Q: The target is a viral A-type inclusion protein from a Saprospiraceae bacterium, possibly just one domain: MRITLFLLISFFCSCNEKQKAAEPAQNPLYEEVMAIHDQVMPEMTTIHNLKKDLKALEKPETKDIILAQVKGLNDADEAMMTWMAAFKVPEDKTQEEAYLLLEKEKIKQVSDLMYASMESAKKMIDSLQIQNK

The starting design is an antibody Fv: VH: EVQLQESGPSLVKPSQTLSLTCSVTGDSVSDGYWSWIRKFPGNKLEYMGYISSRGSTFYHPSLKSRISITRDTSKNQHYLQLSSVTTEDTATYYCANLLFGYWGEGTLVTVSA VL: DIVLTQSPATLSVTPGDSVSLSCRASQSVSRRLHWYQQKSHESPRLLIKYASTLESGIPSRFSGSGSGTDFTLSINSVETEDFGMYFCQQHDTLLYTFGGGTKLEIK

Computed backbone of the complex, before any changes:
């Protein structure tokens, strides 16, 4: 009687703690998706600053190439905001895994686009700064 | 340094459209995400929405039928319009760029007959 | 909507005291939480981003901790310029939400 009661109480306390920690938003695959988002999201400020740097280097002869770089940066940060606006884990648990696998690929593509746009802009800035010297 | 400043009428009558201007210096309205936030009496803050670098908008679902956020990149300004206001829209309105933590000083708008 | 509950509502202290302000989220936001300071008649000022990253130009006596649902802003040795309102903001979704604030006032 006493041992059975203690085991039941301990088991319920353990289950309650695990149940609190095992919310749907803490699915391991959800955390993988959000890890990609969280790693690249701070680079939104980098993208913004690169646009400012490019515009500060603009001359009449470089206007078109700078506008093209700025457009690429704008496309990249818009892709992130569009992804965030559409991201909603379905309430139907049977569809959750397939949804999260698809969204993992989408956020990876957004991440790749953001890093590619930043790399391209940094190379252009370096080139323009050498020419302005 | 980036500075944001709200301007517009401080008193609006019920059923009218509230119109506010955010003037931005030190950054370009065409290159960021420019938001409106309001603070109700009692210090409750509500995110209202943004306009993006491409000019696309996102609006809080509760405001979607009444809100418009627009911009004029030649004036480096963005705008809030909130239609069919009631006394419950009385608040201090802020423009902001939340990505950088930039906020305007805020402007109190009172909706009263 | 993600509800952020801040406590206490008001905290009365003497300069030199160390304090902690609490923000609790209704669901996990991982580390996607910011802390702001707002003094009377001033704009909100970003202090801490991503739960624990100190914003450039903010004094080191400010620190943030927590993850998931429970977050703390700590001020080590409060100075007279620190009195004012403090609020947390989550950015787990585009529907950003804010805490109700904690007023830090002189005793």
């Amino acid at each position: 009687m006493r041992i059975t009661l203690f085991l039941l109480i301990s088991f319920f306390c353990s289950c309650n703690e695990k149940q609190k920690a095992a919310e749907p938003a803490q699915n391991p695959l959800y955390e993988e998706v959000m890890a990609i988002h969280d790693q690249v999201m701070p680079e939104m400020t980098t993208i913004h600053n690169l646009k400012k740097d490019l515009k500060a280097l603009e001359k009449p002869e470089t206007k078109d190439i700078i506008l093209a770089q700025v457009k690429g940066l704008n496309d990249a940060d818009e892709a992130m905001m569009t992804w965030m606006a559409a991201f909603k884990v379905p309430e139907d648990k049977t569809q959750e895994e397939a949804y999260l696998l698809l969204e993992k690929e989408k956020i990876k593509q957004v991440s790749d686009l953001m890093y590619a746009s930043m790399e391209s802009a940094k190379k252009m800035i370096d080139s323009l700064q050498i020419q302005n010297k | 340094e980036v500075q944001l400043q709200e301007s517009g009428p401080s008193l609006v009558k019920p059923s009218q459209t509230l119109s506010l201007t955010c003037s931005v210096t030190g950054d370009s309205v065409s290159d960021g995400y420019w938001s409106w936030i309001r603070k109700f009496p009692g210090n409750k803050l509500e995110y209202m929405g943004y306009i993006s670098s491409r000019g696309s908008t996102f609006y809080h679902p509760s405001l979607k039928s009444r809100i418009s956020i627009t911009r004029d990149t030649s004036k480096n300004q963005h705008y809030l319009q909130l239609s069919s206001v009631t006394t419950e829209d009385t608040a201090t309105y802020y423009c902001a760029n939340l990505l950088f933590g930039y906020w305007g000083e805020g402007t109190l708008v009172t909706v009263s007959a | 909507d993600i509800v952020l509950t801040q406590s206490p509502a008001t905290l009365s202290v003497t300069p030199g005291d160390s304090v902690s302000l609490s923000c609790r989220a209704s669901q996990s936001v991982s580390r996607r939480l910011h802390w702001y300071q707002q003094k009377s008649h001033e704009s909100p000022r970003l202090l801490i981003k991503y739960a624990s990253t100190l914003e450039s130009g903010i004094p080191s006596r400010f620190s943030g901790s927590g993850s998931g649902t429970d977050f703390t802003l700590s001020i080590n040795s409060v100075e007279t310029e620190d009195f004012g309102m403090y609020f947390c903001q989550q950015h787990d979704t585009l529907l950003y939400t804010f805490g109700g604030g904690t007023k830090l006032e002189i005793k």

How does it sit?

A: It lies across a largely helical surface. Numbering sequentially along the heavy chain (HC) and light chain (LC), HC CDR-H1 meets target His48, Lys51 and Lys55, while CDR-H2 faces the acidic Asp75, Asp77 and Glu78. CDR-H3 rests on target Met44, Thr45 and His48, and LC Arg32 pairs with target Asp38. Every structure and effect on binding here is a computational prediction, not a measurement.

Q: The opening round combines HC Tyr33Phe and Ser52Glu. Tyr33 hydrogen-bonds to target Asp77 and Glu78 and lies against Met81; Ser52 also bonds to Glu78. Should this pair be avoided?

A: Yes, predicted binding drops sharply, and no reliable pose emerges. A carboxylate beside target Glu78 may be repelled, but neither replacement can be blamed individually.

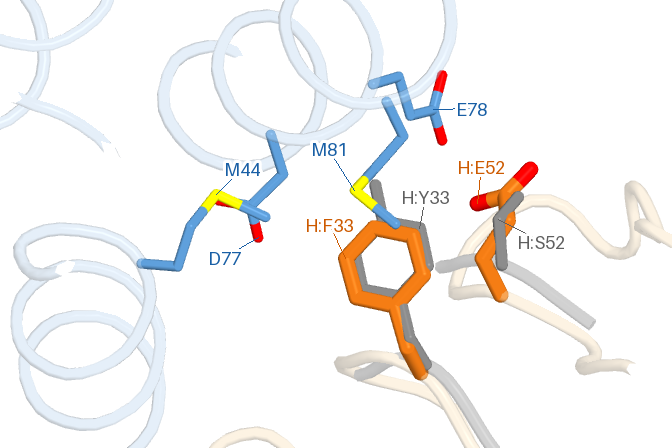
HC Tyr33Phe and Ser52Glu near target Asp77, Glu78 and Met81, with old side chains gray, new ones orange and target residues blue. Each close-up shows one of several predicted models, with close polar atoms joined by dashes; the text goes by what most predictions agree on, which may be fewer bonds.

Q: Next come HC Gly26Asp and LC His91Gly. Gly26 grazes target Lys52, and His91 has no stable contact. Which binds more tightly, variant or parent sequence?

A: The variant, as modelled, so it becomes the parent sequence. HC Asp26 makes a backbone hydrogen bond with target Lys52, while LC Gly91 stays unengaged and HC Leu99 leaves target Thr45. An acid near lysine plausibly helps, though this round cannot divide the credit.

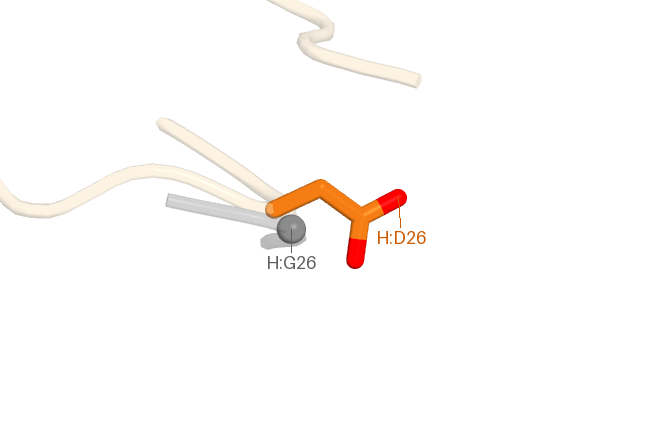
HC Gly26Asp, with no target residue near enough to draw.

Q: HC Ser53 hydrogen-bonds to target Asp77. Is Ser53Asp harmful or helpful?

A: Very harmful, the prediction says. It puts two negative charges together, and HC Asp31 and Tyr33 lose backbone hydrogen bonds. Repulsion probably disturbs the neighborhood.

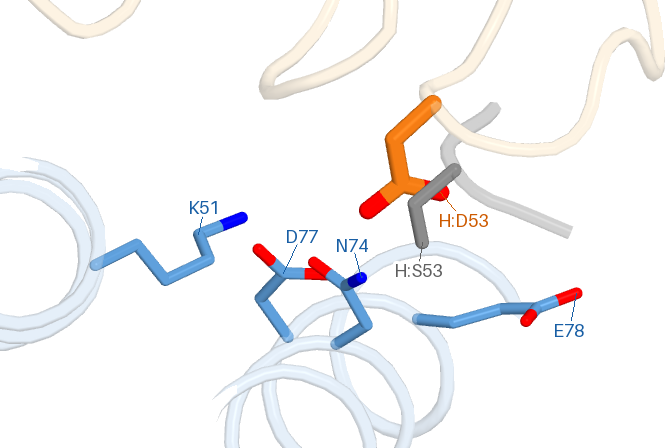
HC Ser53Asp near target Lys51, Asn74, Asp77 and Glu78.

Q: In the parent sequence, LC Ser30 hydrogen-bonds to target Asp38. Should Ser30Gly be avoided?

A: Not necessarily; it is computed to be neutral, and the parent sequence stays. The bond disappears and the pose shifts, suggesting that this contact is dispensable.

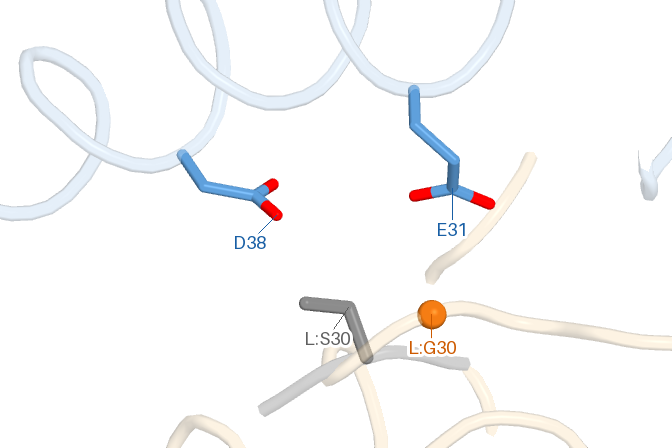
LC Ser30Gly near target Glu31 and Asp38.

Q: HC Asp31 forms a salt bridge with target Lys55, rests on Lys51, and makes backbone bonds with His48 and Lys51. HC Ser53 bonds to target Asp77. How does Asp31Gly with Ser53Tyr compare with the parent sequence?

A: The parent sequence is predicted to bind far more tightly. The variant has no trustworthy pose; lost charge, added bulk or both could be responsible.

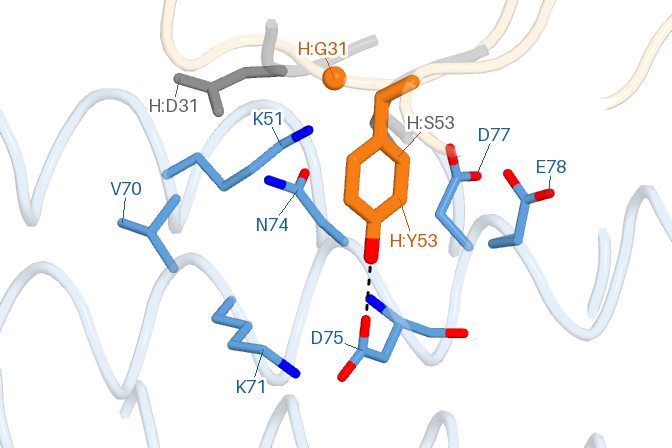
HC Asp31Gly and Ser53Tyr near target Lys51, Asn74 and Asp77.

Q: HC Asp26 has its backbone bond with target Lys52, and HC Asp27 bonds to and leans on target His48. Do Asp26Ser and Asp27Thr together harm or help?

A: They do considerable harm to predicted binding. Ser26 loses steady contact and Thr27 only brushes target His48. This basic patch seems to prefer acids, although the two effects are not separated.

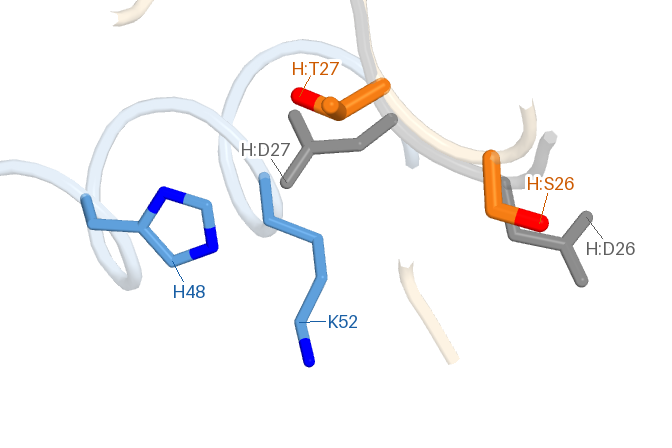
HC Asp26Ser and Asp27Thr near target His48 and Lys52.

Q: Should HC Asp31Gly alone be avoided, given that aspartate's contacts with target His48, Lys51 and Lys55?

A: Yes, expected binding falls steeply. The pose changes, and glycine keeps only the backbone bond with target Lys51. The salt bridge and side-chain packing likely anchor this loop, and their loss could suffice to explain the earlier result with Ser53Tyr.

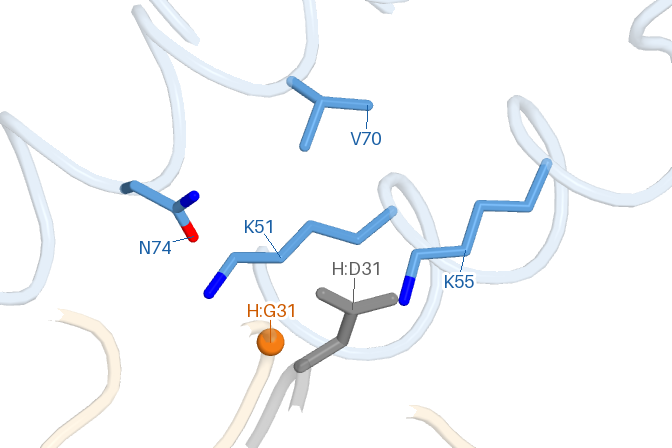
HC Asp31Gly near target Lys51 and Lys55.

Q: HC Ser28 skims target Lys55, and LC Tyr96 has no lasting contact. Which binds better, the parent sequence or HC Ser28Ile with LC Tyr96Phe?

A: The parent sequence, by prediction. Neither position gains a contact, and HC Tyr33 loses its bond to the backbone of target Asp77. Any effect looks indirect and cannot be assigned to either replacement.

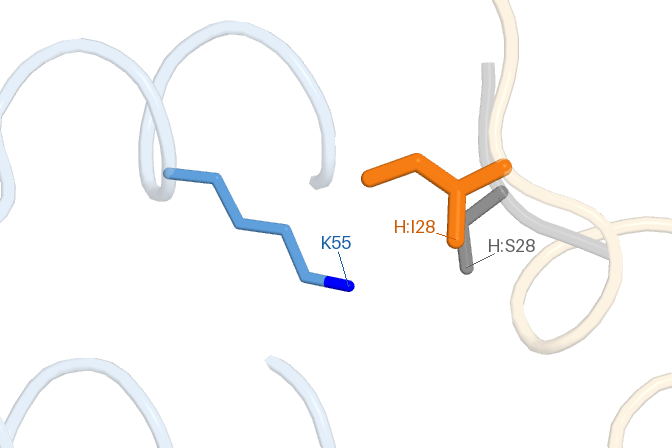
HC Ser28Ile near target Lys55.

Q: HC Leu99 sits against target Met44. Is Leu99Ile harmful or helpful?

A: Neither, in the model, so leucine stays. Isoleucine meets the same methionine, which apparently accepts either hydrophobic shape.

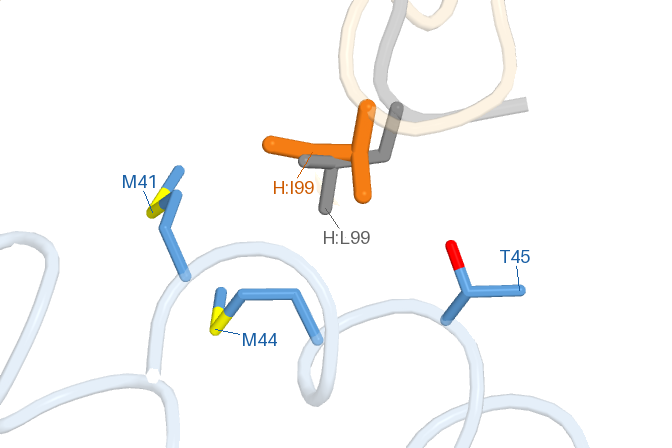
HC Leu99Ile near target Met41, Met44 and Thr45.

Q: HC Phe58 covers target Ala85. Should Phe58Ala be avoided?

A: Yes, computed binding drops. Alanine loses that contact, HC Tyr33 loses hydrogen bonds to target Asp77 and Glu78, and HC Arg54 nears the like-charged target Lys71. The ring may steady its neighbors as well as supplying packing.

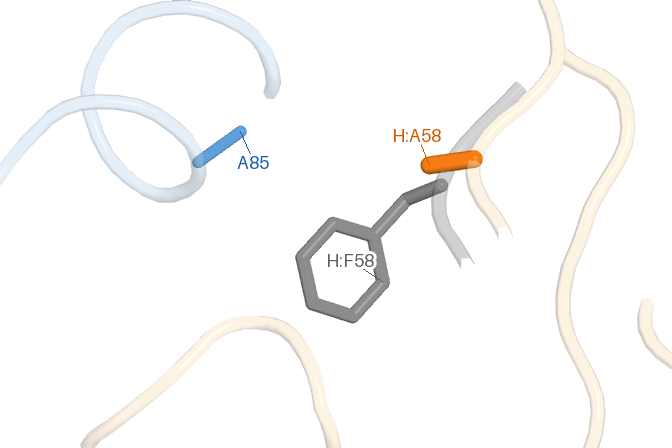
HC Phe58Ala near target Ala85.

Q: HC Phe100 lies against target Thr45 and His48. Does Phe100Met or the parent sequence bind more tightly?

A: The variant is predicted to, and it is carried forward. Methionine keeps both contacts in a shifted pose. HC Asp27 gains a salt bridge with target Lys52, while hydrogen bonds from HC Asp31 to target Lys51 and HC Ser56 to target Glu78 go. A flexible nonpolar chain may settle against this helix more easily than a ring.

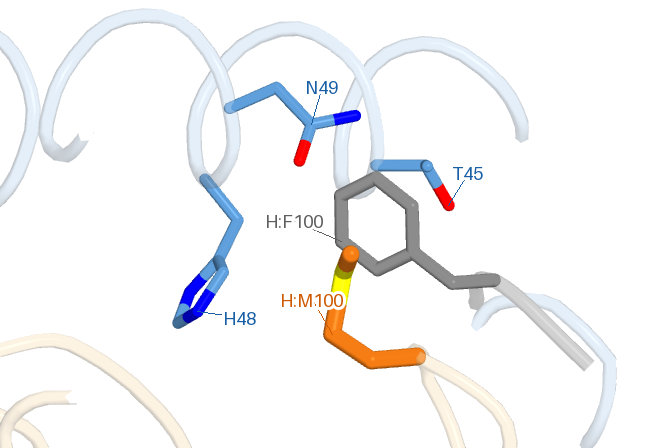
HC Phe100Met near target Thr45, His48 and Asn49.

Q: HC Ser56 now only grazes target Glu78. Is Ser56Ala harmful or helpful?

A: Neither, as computed, and serine stays. The pose shifts, but alanine makes the same glancing contact, so the hydroxyl seems to contribute little here.

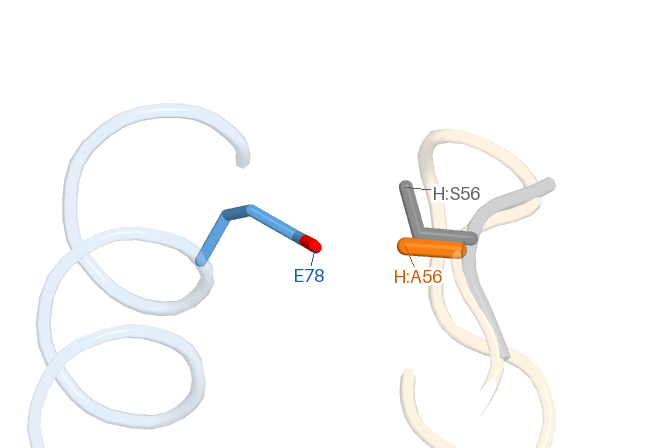
HC Ser56Ala near target Glu78, with the old binder laid onto the new pose.

Q: LC Gly91 has no steady partner. Should Gly91His, restoring the original residue, be avoided?

A: Not necessarily; predicted binding is about level, and glycine stays. Histidine brushes target Met41 and Met84 in a shifted pose. This hints that HC Gly26Asp supplied the earlier gain, although the background has since changed.

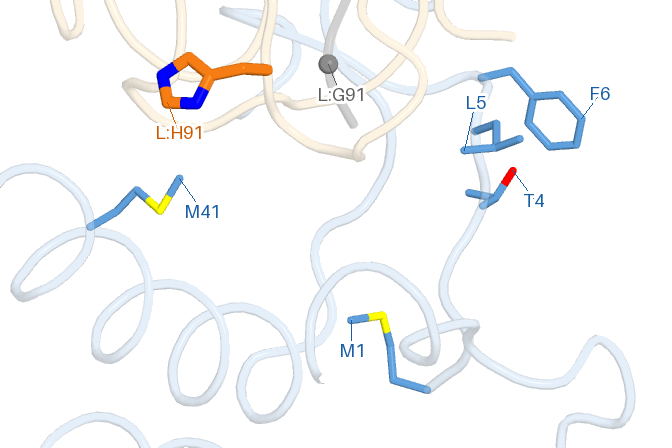
LC Gly91His with target Met41 and residues near the N-terminus, including Leu5 and Phe6.

Q: LC Arg31 also lacks a stable contact. Which binds more tightly, Arg31Thr or the parent sequence?

A: Their predictions look equivalent, so arginine stays. Threonine is equally unengaged, consistent with a position outside the working interface.

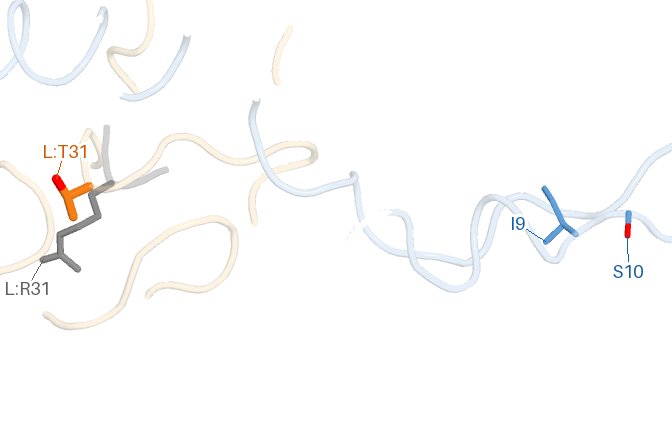
LC Arg31Thr with target Ile9 and Ser10.

Q: HC Tyr33 hydrogen-bonds to the side chains and backbone of target Asp77 and Glu78, and presses on Asp77 and Met81. Is Tyr33Pro harmful or helpful?

A: Helpful, according to the model, and it enters the parent sequence. Proline keeps only the Met81 contact, and the pose shifts. HC Ser53 gains hydrogen bonds to target Lys51 and Asp77, and HC Tyr50 to the target Met81 backbone, while HC Asp31 loses one to target Asn74. A compact, rigid residue may let CDR-H2 seat better. Tyrosine's hydroxyl thus looks dispensable, casting more suspicion on Ser52Glu in the opening round.

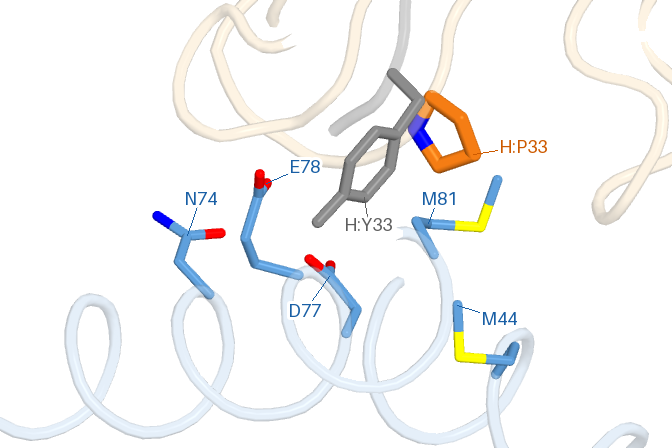
HC Tyr33Pro near target Asp77, Glu78 and Met81.

Q: In this pose HC Ser56 again bonds to target Glu78. Should Ser56Thr be avoided?

A: Not necessarily; the expected effect is neutral, and serine stays. Threonine's hydroxyl keeps the bond, though HC Ser53 loses its link to target Lys51. The position seems tolerant of small residues.

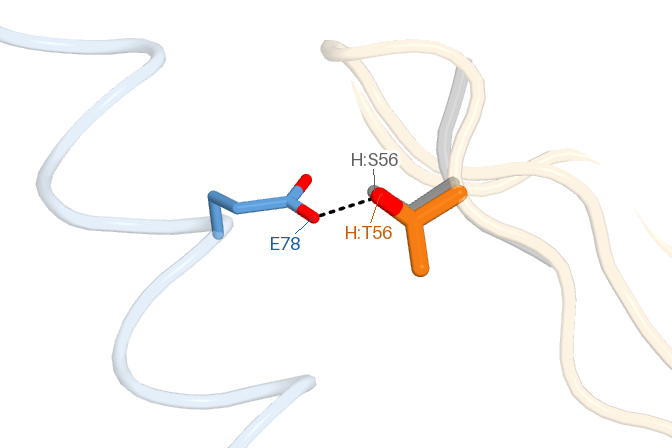
HC Ser56Thr near target Glu78, with the old binder laid onto the new pose.

Q: HC Met100 rests on target Thr45 and His48. How does Met100Arg compare with the parent sequence?

A: The parent sequence is far ahead in predicted binding, and the variant finds no dependable pose. A positive charge probably fits poorly at a packing site near target His48 and Lys51.

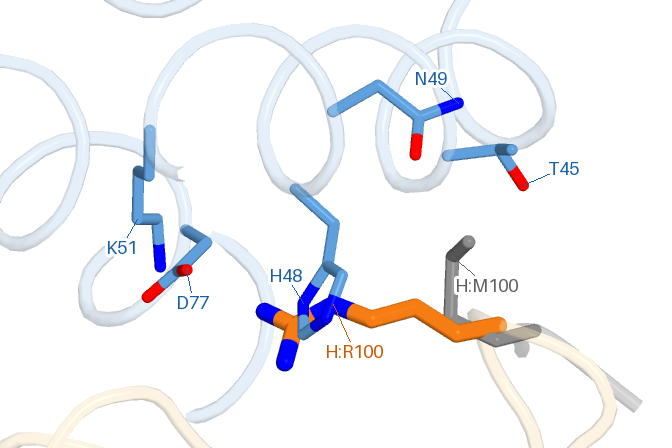
HC Met100Arg near target Thr45, His48 and Lys51, with the variant laid onto the earlier design's pose.

Q: Which design is best overall?

A: The one carrying HC Gly26Asp, Tyr33Pro and Phe100Met with LC His91Gly. It is predicted to bind far better than the start, with a confidently modelled interface: VH: EVQLQESGPSLVKPSQTLSLTCSVTDDSVSDGPWSWIRKFPGNKLEYMGYISSRGSTFYHPSLKSRISITRDTSKNQHYLQLSSVTTEDTATYYCANLLMGYWGEGTLVTVSA VL: DIVLTQSPATLSVTPGDSVSLSCRASQSVSRRLHWYQQKSHESPRLLIKYASTLESGIPSRFSGSGSGTDFTLSINSVETEDFGMYFCQQGDTLLYTFGGGTKLEIK

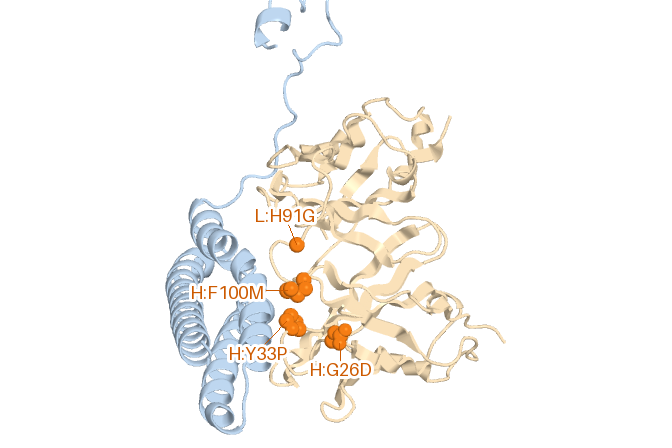
The final complex, with the target pale blue, the binder pale orange and side chains differing from the start as orange spheres.

Q: What does this target want from a binder?

A: The predictions favor acids at HC 26, 27 and 31, facing target His48, Lys51, Lys52 and Lys55, with the clearest evidence for Asp31. Opposite target Asp77 and Glu78, they favor keeping the small, neutral hydrogen-bonding serines at HC 52 and 53.

Nonpolar packing carries much of the rest: proline at HC 33 on target Met81, phenylalanine at HC 58 on target Ala85, leucine or isoleucine at HC 99 on target Met44, and methionine at HC 100 on target Thr45 and His48. LC Arg32 pairs with target Glu31 and Asp38, and LC Leu94 covers target Met84 and Ala85, though neither was varied. HC 56 and LC 30, 31 and 91 tolerate the replacements tried.

The predictions argue against removing the CDR-H1 acids, putting an acid beside the target's acidic patch, trimming HC Phe58 to alanine, or placing arginine at HC 100.